Designing a minibinder for an AhpC/TSA family protein

The target is an AhpC/TSA family protein from Chitinophagaceae.

Target sequence: MRIPFVLLMLVSLFACDKYKERISSVELITSDLKKDSLFKGLVKLTFNSIPESMLQDSLAFLVLPVQAICPSCREKTVDSIVKYQHHLPDKHFIIISANGGRKLINSFFKEEHKRLPVIEGKLFLDSTNMAHRYELYEDKPTMYYTYRGKAYKKVSSMPATVRKDLHQFFSGNSDLQ

Starting binder sequence: MSEERRRRNAAARREMVALLARFKREDGPSEEEQLLWLISLADNYELEDLKEVARQVIREVKAQ

A model of the two together, with the target as the first chain:
């Protein structure tokens, strides 16, 4: 009787592990033109705040379009931004995009009972939705990993993977897992 | 309230004022996109007075 119960619990754990191991919508960016244009768009939306000496490094960017995305994904992303606001990795940047100004962005944080943080040199407001014009997102929180002035990896967070994707972004680990 | 934030706000204001002055003289904006980018810049530093001027410039250029 105990052996069947333990075996049943092990099967449940394996099913959860397999579900958690589902890879997010990860795209390795192969076009040199696209690598360059995506990086330029990301840097432009940080408003010249990235030191020139750092542009050659491995950088990471979180693009949060607060409108027209899954409310659960928005909630988790807002929570993570607020949770890690004082411990954001040095070469990681956040761009919050909306079409409707700073007031609209503030309202989405308020809906989650949070306050939009100020993270000097690392969190930026795209309040006129230029990220969409630069094709930096479609309908999901999106992370870009860049090296030597090129965006080489794009992670579009799905509801099932957004917790894992956020953990990887905020932990400073740029490797695909 | 940090000194770094005040420096960045002052620099952002100077850059935006210079660009808006150029647009009002003889060069319209090369693209509406640049003015929308400037409005986002103003929102980062809460420069509401310059944000409204940038919106007015966009309307004037579009009316031409």
């Amino acid at each position: 009787m105990r052996i069947p119960f333990v075996l049943l619990m092990l099967v449940s754990l394996f099913a959860c592990d397999k579900y958690k191991e589902r890879i997010s919508s990860v795209e390795l960016i192969t076009s040199d033109l696209k690598k360059d244009s995506l990086f330029k768009g990301l840097v432009k939306l940080t408003f010249n705040s990235i030191p020139e000496s750092m542009l050659q490094d491995s950088l990471a960017f979180l693009v949060l379009p607060v409108q027209a995305i899954c409310p659960s994904c928005r909630e988790k992303t807002v929570d993570s931004i607020v949770k890690y606001q004082h411990h954001l990795p040095d070469k990681h940047f956040i761009i919050i995009s909306a079409n409707g100004g700073r007031k609209l962005i503030n309202s989405f944080f308020k809906e989650e009972h949070k306050r939009l943080p100020v993270i000097e040199g690392k969190l930026f407001l795209d309040s006129t939705n230029m990220a969409h014009r630069y094709e930096l997102y479609e309908d999901k929180p999106t992370m870009y990993y860049t090296y030597r002035g090129k965006a080489y990896k794009k992670v579009s967070s799905m509801p099932a993977t957004v917790r894992k994707d956020l953990h990887q972004f905020f932990s400073g680990n740029s490797d695909l897992q | 309230m940090s000194e770094e934030r005040r420096r960045r706000n002052a620099a952002a204001r100077r850059e935006m004022v210079a660009l808006l002055a150029r647009f009002k003289r003889e060069d319209g904006p090369s693209e509406e996109e640049q003015l929308l980018w400037l409005i986002s810049l103003a929102d980062n530093y809460e420069l509401e007075d310059l944000k409204e001027v940038a919106r007015q410039v966009i309307r004037e250029v579009k009316a031409q």

All structures and binding outcomes here are computed predictions, not measurements.

1. How would D27N and K51E change the interaction with the target? Prediction: They would strengthen it greatly. Neither binder position, 27 in helix 1 or 51 in helix 3, touches the target steadily before or after. Elsewhere, binder R22 gains contact with target N48, and binder W37 with target L45 and M130, while other contacts fade. The added packing may help, but the contacts do not show which swap matters. This variant becomes the current lead.

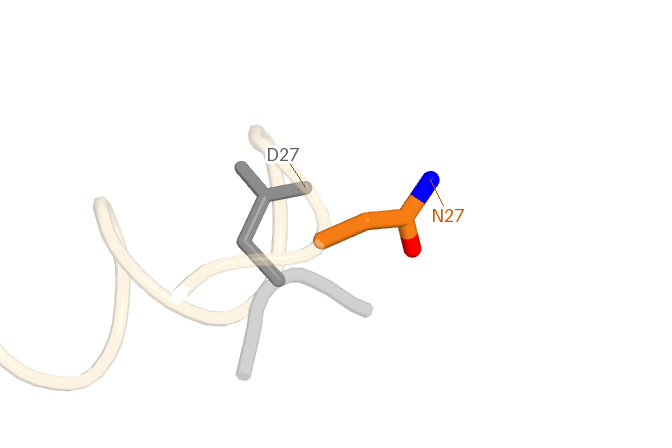
D27N, with the old binder laid onto the new pose and no target residue close enough to draw; in close-ups the old side chain is gray, the new one orange and target residues blue. These views use one predicted model apiece and draw its polar contacts as dashes; the text goes by what most predictions agree on, which may be fewer bonds.

2. Is the D43Q variant expected to be a stronger binder? Prediction: No, it is much weaker. In binder helix 2, D43 hydrogen-bonds to target R102 and S127 and rests against both. Glutamine keeps those bonds but loses the packing against R102. A short, negative side chain probably suits this spot beside an arginine better than a longer, neutral one. D43 stays.

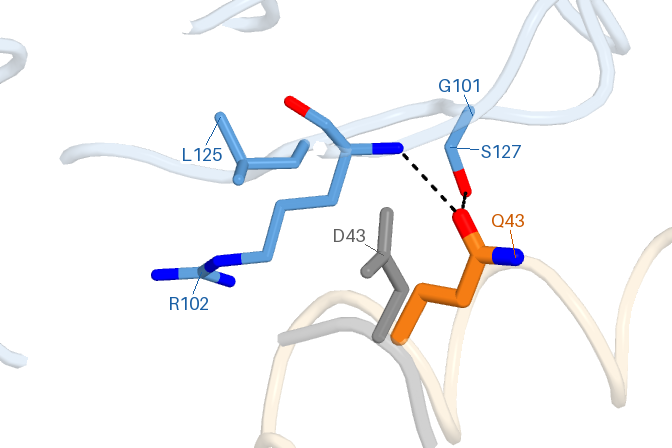
D43Q with target G101, R102, L125 and S127.

3. Are E33R and D43H likely to harm binding? Prediction: Yes, likely very harmful. In the current lead, E33 of helix 2 forms a salt bridge with target R133 and touches target M130, while D43 holds target R102 and S127. The variant cannot be placed reliably on the target, so its contacts are unknown. Removing acids beside target arginines may be costly, but neither swap can be singled out. Both are dropped.

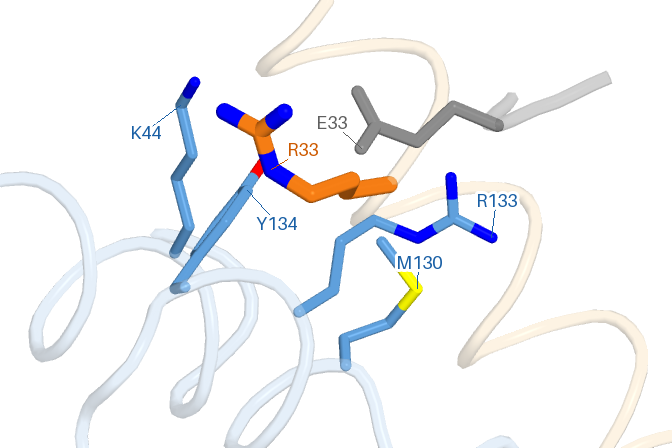
E33R, with the variant laid onto the earlier design's pose, beside target K44, M130, R133 and Y134.

4. What happens to binding if we go with L36H? Prediction: It gets much weaker. Binder L36, in helix 2, lies against target T128 and M130 and hydrogen-bonds to T128 through its backbone. Histidine still touches both and bonds to T128, but binder W37 loses contact with target L45 and F47. A polar ring probably fits this partly greasy surface less well than leucine. L36 stays.

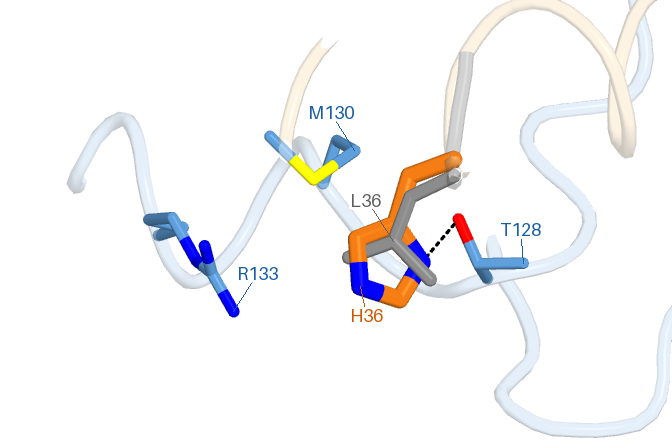
L36H with target T128, M130 and R133.

5. How would W37F and D43Y change the interaction? Prediction: They would weaken it greatly. Binder W37, in helix 2, spans target K44, L45, F47, M130 and Y134, whereas the smaller phenylalanine reaches only F47 and M130. Tyrosine at binder position 43 adds packing against target I105 and L125 but gives up the hydrogen bond to target S127. Either loss could outweigh the new contacts. Neither swap is kept.

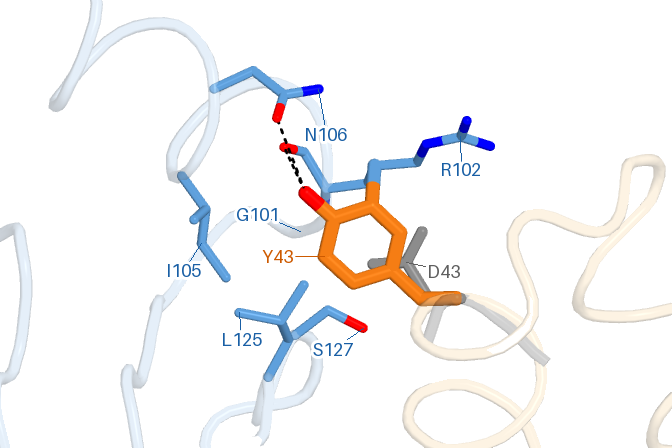
D43Y with target G101, R102, I105, N106, L125 and S127.

6. Is the S40Q variant expected to bind more strongly? Prediction: No, it binds far more weakly. Binder S40, in the middle of helix 2, sits against target F47 and hydrogen-bonds to the backbone of target S127 and T128, as well as the T128 side chain. With glutamine, no dependable binding pose emerges. Serine bonds at very close range, which suggests there is no room for a long side chain. S40 stays.

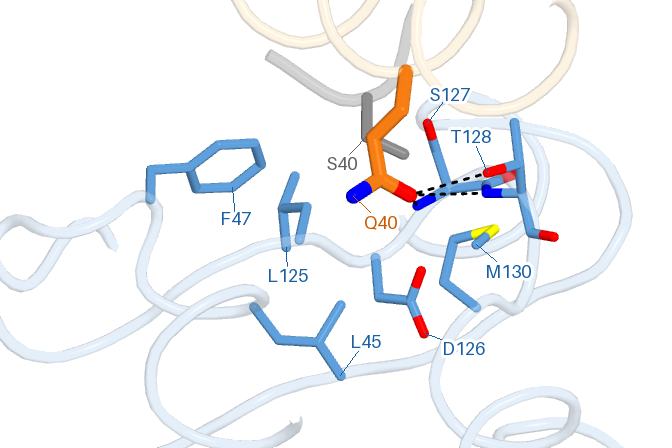
S40Q with target L45, F47, L125, D126, S127, T128 and M130.

7. Is E33W likely to harm binding? Prediction: No, likely neutral. Tryptophan at binder position 33 lies against target M130 and R133, as glutamate does, but cannot form the salt bridge with R133. That bridge seems dispensable, or perhaps the broad ring and new contacts from binder helix 1 make up for it. The current lead keeps E33.

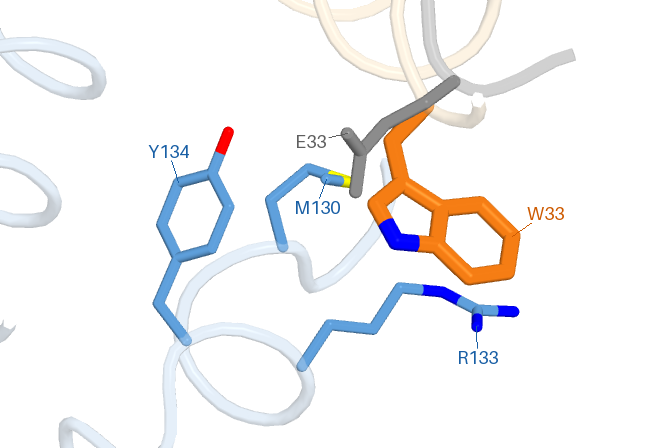
E33W with target M130, R133 and Y134.

8. What happens to binding with R13M and E46R? Prediction: It improves. Binder position 13, in helix 1, makes no lasting target contact either way. In the loop after helix 2, E46 forms a salt bridge with target R102; arginine keeps the packing but puts like charges close together. That chemistry does not explain the gain. Elsewhere, binder F23 and N27 now meet target K44, and binder E32 replaces E33 as the partner of target R133, which may compensate. Both swaps enter the current lead, though their separate effects are unknown.

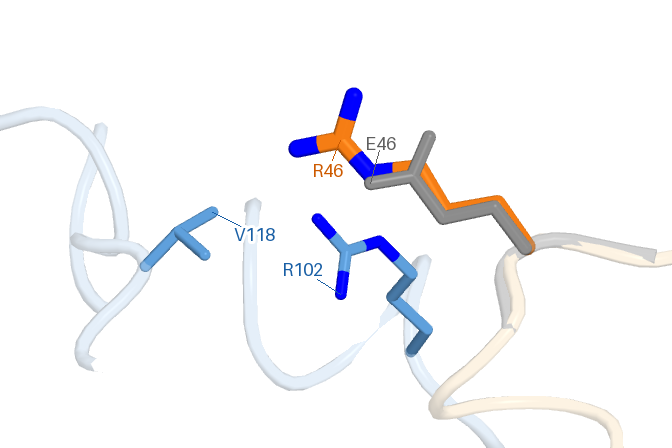
E46R with target R102 and V118.

9. How would E33R and R46K change the interaction? Prediction: They would weaken it. Binder E33 now forms a salt bridge with target K44, hydrogen-bonds to target Y134 and touches target M130. Arginine retains only the M130 contact. Lysine at binder position 46 behaves like the arginine it replaces, staying against target R102. The lost contacts point toward E33R, although the swaps come together. Neither is kept.

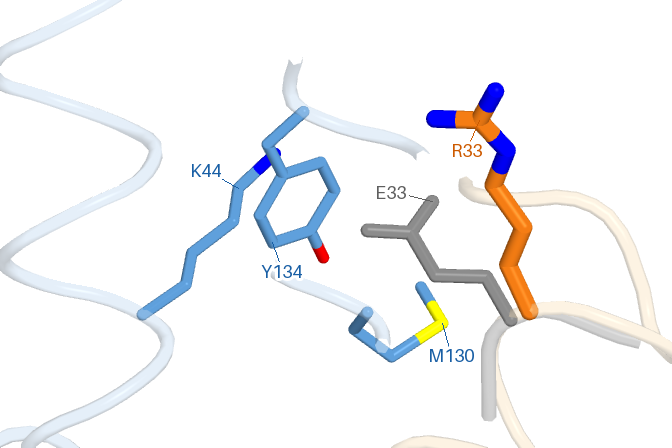
E33R with target K44, M130 and Y134.

10. Is the variant with R22Y and L41F expected to be a stronger binder? Prediction: No, it is much weaker. Binder R22, in helix 1, only grazes target N48, and tyrosine finds no steady partner. In helix 2, phenylalanine at binder position 41 meets target F47 just as leucine does, while binder N27 loses touch with target K44. The larger ring may fit poorly, but these small changes leave the size of the drop unexplained. Both swaps are set aside.

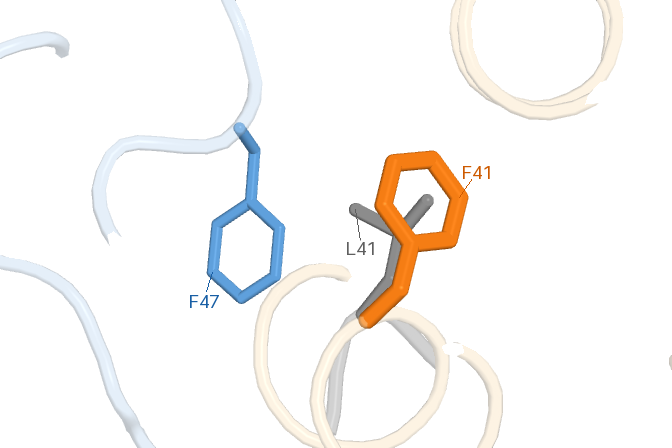
L41F with target F47.

11. Are R22K and E33D likely to harm binding? Prediction: Yes, likely very harmful. Lysine at binder position 22 brushes target N48 as lightly as arginine does. Aspartate at binder position 33 keeps the charge and the contact with target M130, but pairs with target R133 and loses target K44 and Y134. Its shorter reach may be the problem, although R22K could also contribute. The current lead is unchanged.

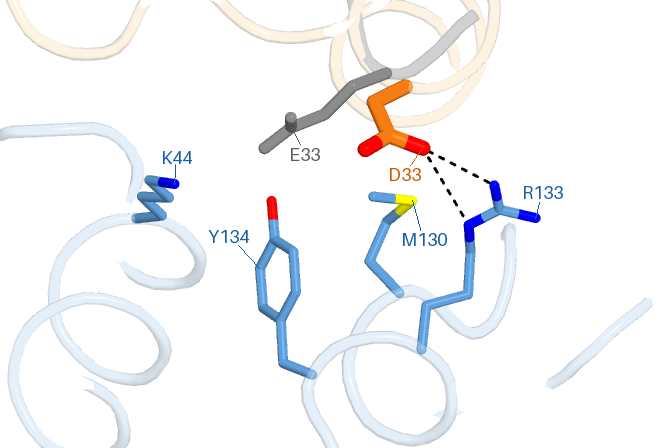
E33D with target K44, M130, R133 and Y134.

12. What happens to binding if we go with D49G? Prediction: It improves. Binder position 49 lies in the loop before helix 3 and has no steady target contact with either residue. In helix 1, however, binder L19 and R22 now settle against target N48, with R22 adding a hydrogen bond. Glycine allows backbone shapes that other residues resist, so it may let the helices sit more favorably. This variant becomes the current lead.

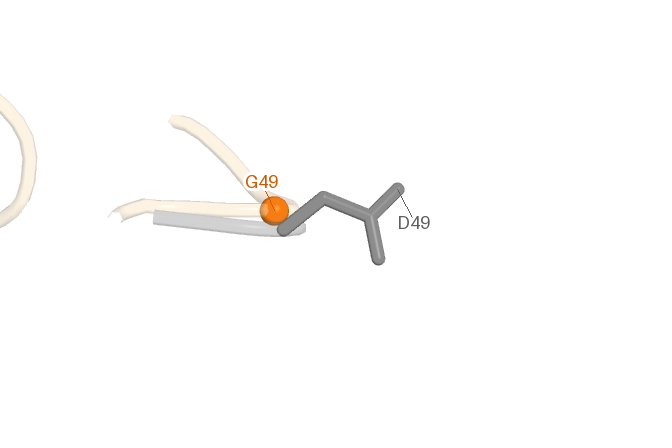
D49G, with no target residue close enough to draw.

13. How would L36A and D43N change the interaction? Prediction: They would weaken it. Alanine at binder position 36 keeps the backbone hydrogen bond to target T128 and the contact with target M130, but no longer packs against T128. Asparagine at binder position 43 preserves aspartate's contacts with target R102 and S127, though without the negative charge. Reduced packing, lost charge or both could be responsible. L36 and D43 stay.

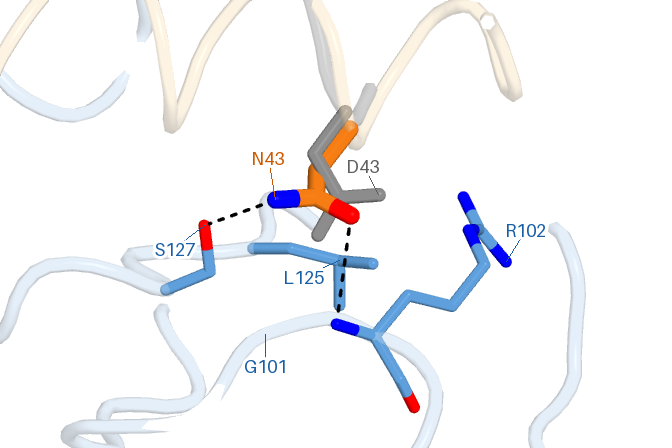
D43N with target G101, R102, L125 and S127.

14. Is the L41I variant expected to bind more strongly? Prediction: No, it binds far more weakly. Both side chains touch target F47. Binder W37 gains packing against target K44, L45 and M130, but binder L19 and R22 lose their hold on target N48. Isoleucine branches next to the backbone, which may shift how the helices sit together. Shape seems to matter here as well as hydrophobicity. L41 stays.

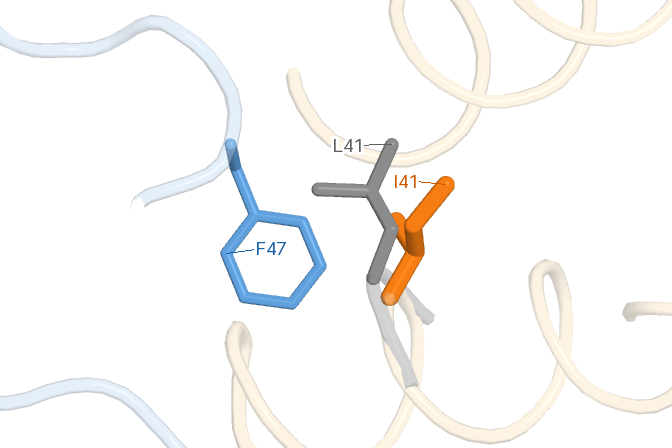
L41I with target F47.

15. Are L19Y and R46M likely to harm binding? Prediction: Yes, likely very harmful. Binder L19 rests against target N48, which tyrosine only skims. Methionine at binder position 46 removes the like-charge pairing with target R102 and still touches it, but loses arginine's contact with target V118. Binder R22 also loses its hydrogen bond to target N48. Poorer packing at either site may be responsible. Neither swap is kept.

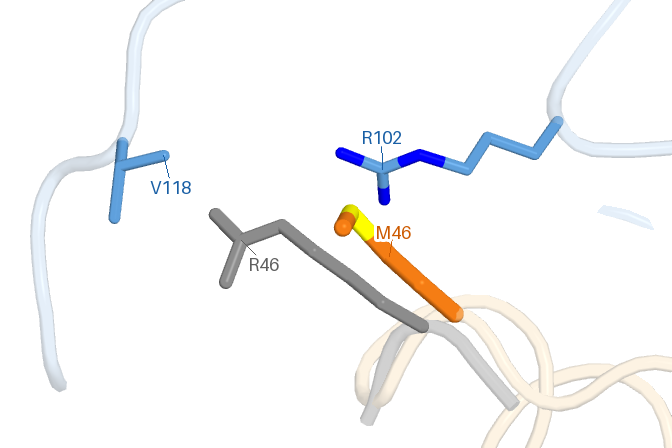
R46M with target R102 and V118.

The best design is variant 12, which carries R13M, D27N, E46R, D49G and K51E. It has a confidently modelled interface and is predicted to bind far better than the starting binder.

Final binder sequence: MSEERRRRNAAAMREMVALLARFKRENGPSEEEQLLWLISLADNYRLEGLEEVARQVIREVKAQ

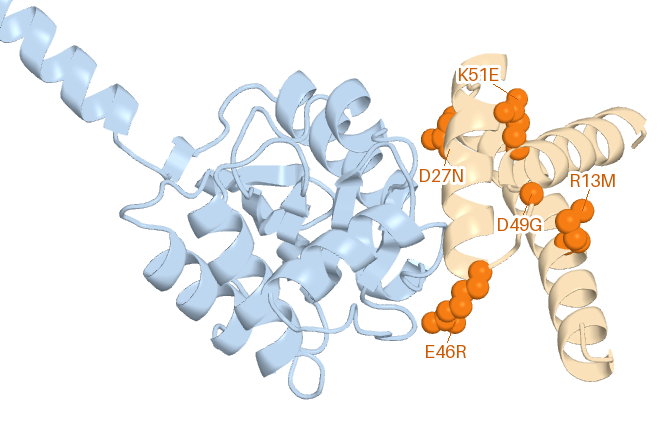
The final complex, with the target pale blue, the binder pale orange and side chains that differ from the start shown as orange spheres.

For this target, the predictions favor preserving the core of binder helix 2. That means a small, hydrogen-bonding S40 against target S127 and T128, and a short, acidic D43 beside target R102. It also means leucine at binder position 36 against target T128 and M130, and leucine at 41 against target F47. Binder W37 adds a large ring against target F47, while binder I39 touches target T128 and binder N44 bonds to the target L125 backbone; these last two positions are untested.

Around that core, the favored design pairs binder E32 with target R133, and binder E33 with target K44 and Y134, although tryptophan at 33 is tolerated in an earlier lead. From helix 1, binder L19 and R22 meet target N48, and binder F23 and N27 meet target K44. In the loop, the predictions favor glycine at binder position 49 and accept arginine at 46 despite the nearby positive charge.

The predictions argue against glutamine at binder positions 40 or 43, histidine at 36 and isoleucine at 41, and more tentatively against arginine or aspartate at 33. Each predicted gain includes a swap at a position with no steady target contact at the time, so residues away from the interface deserve attention too.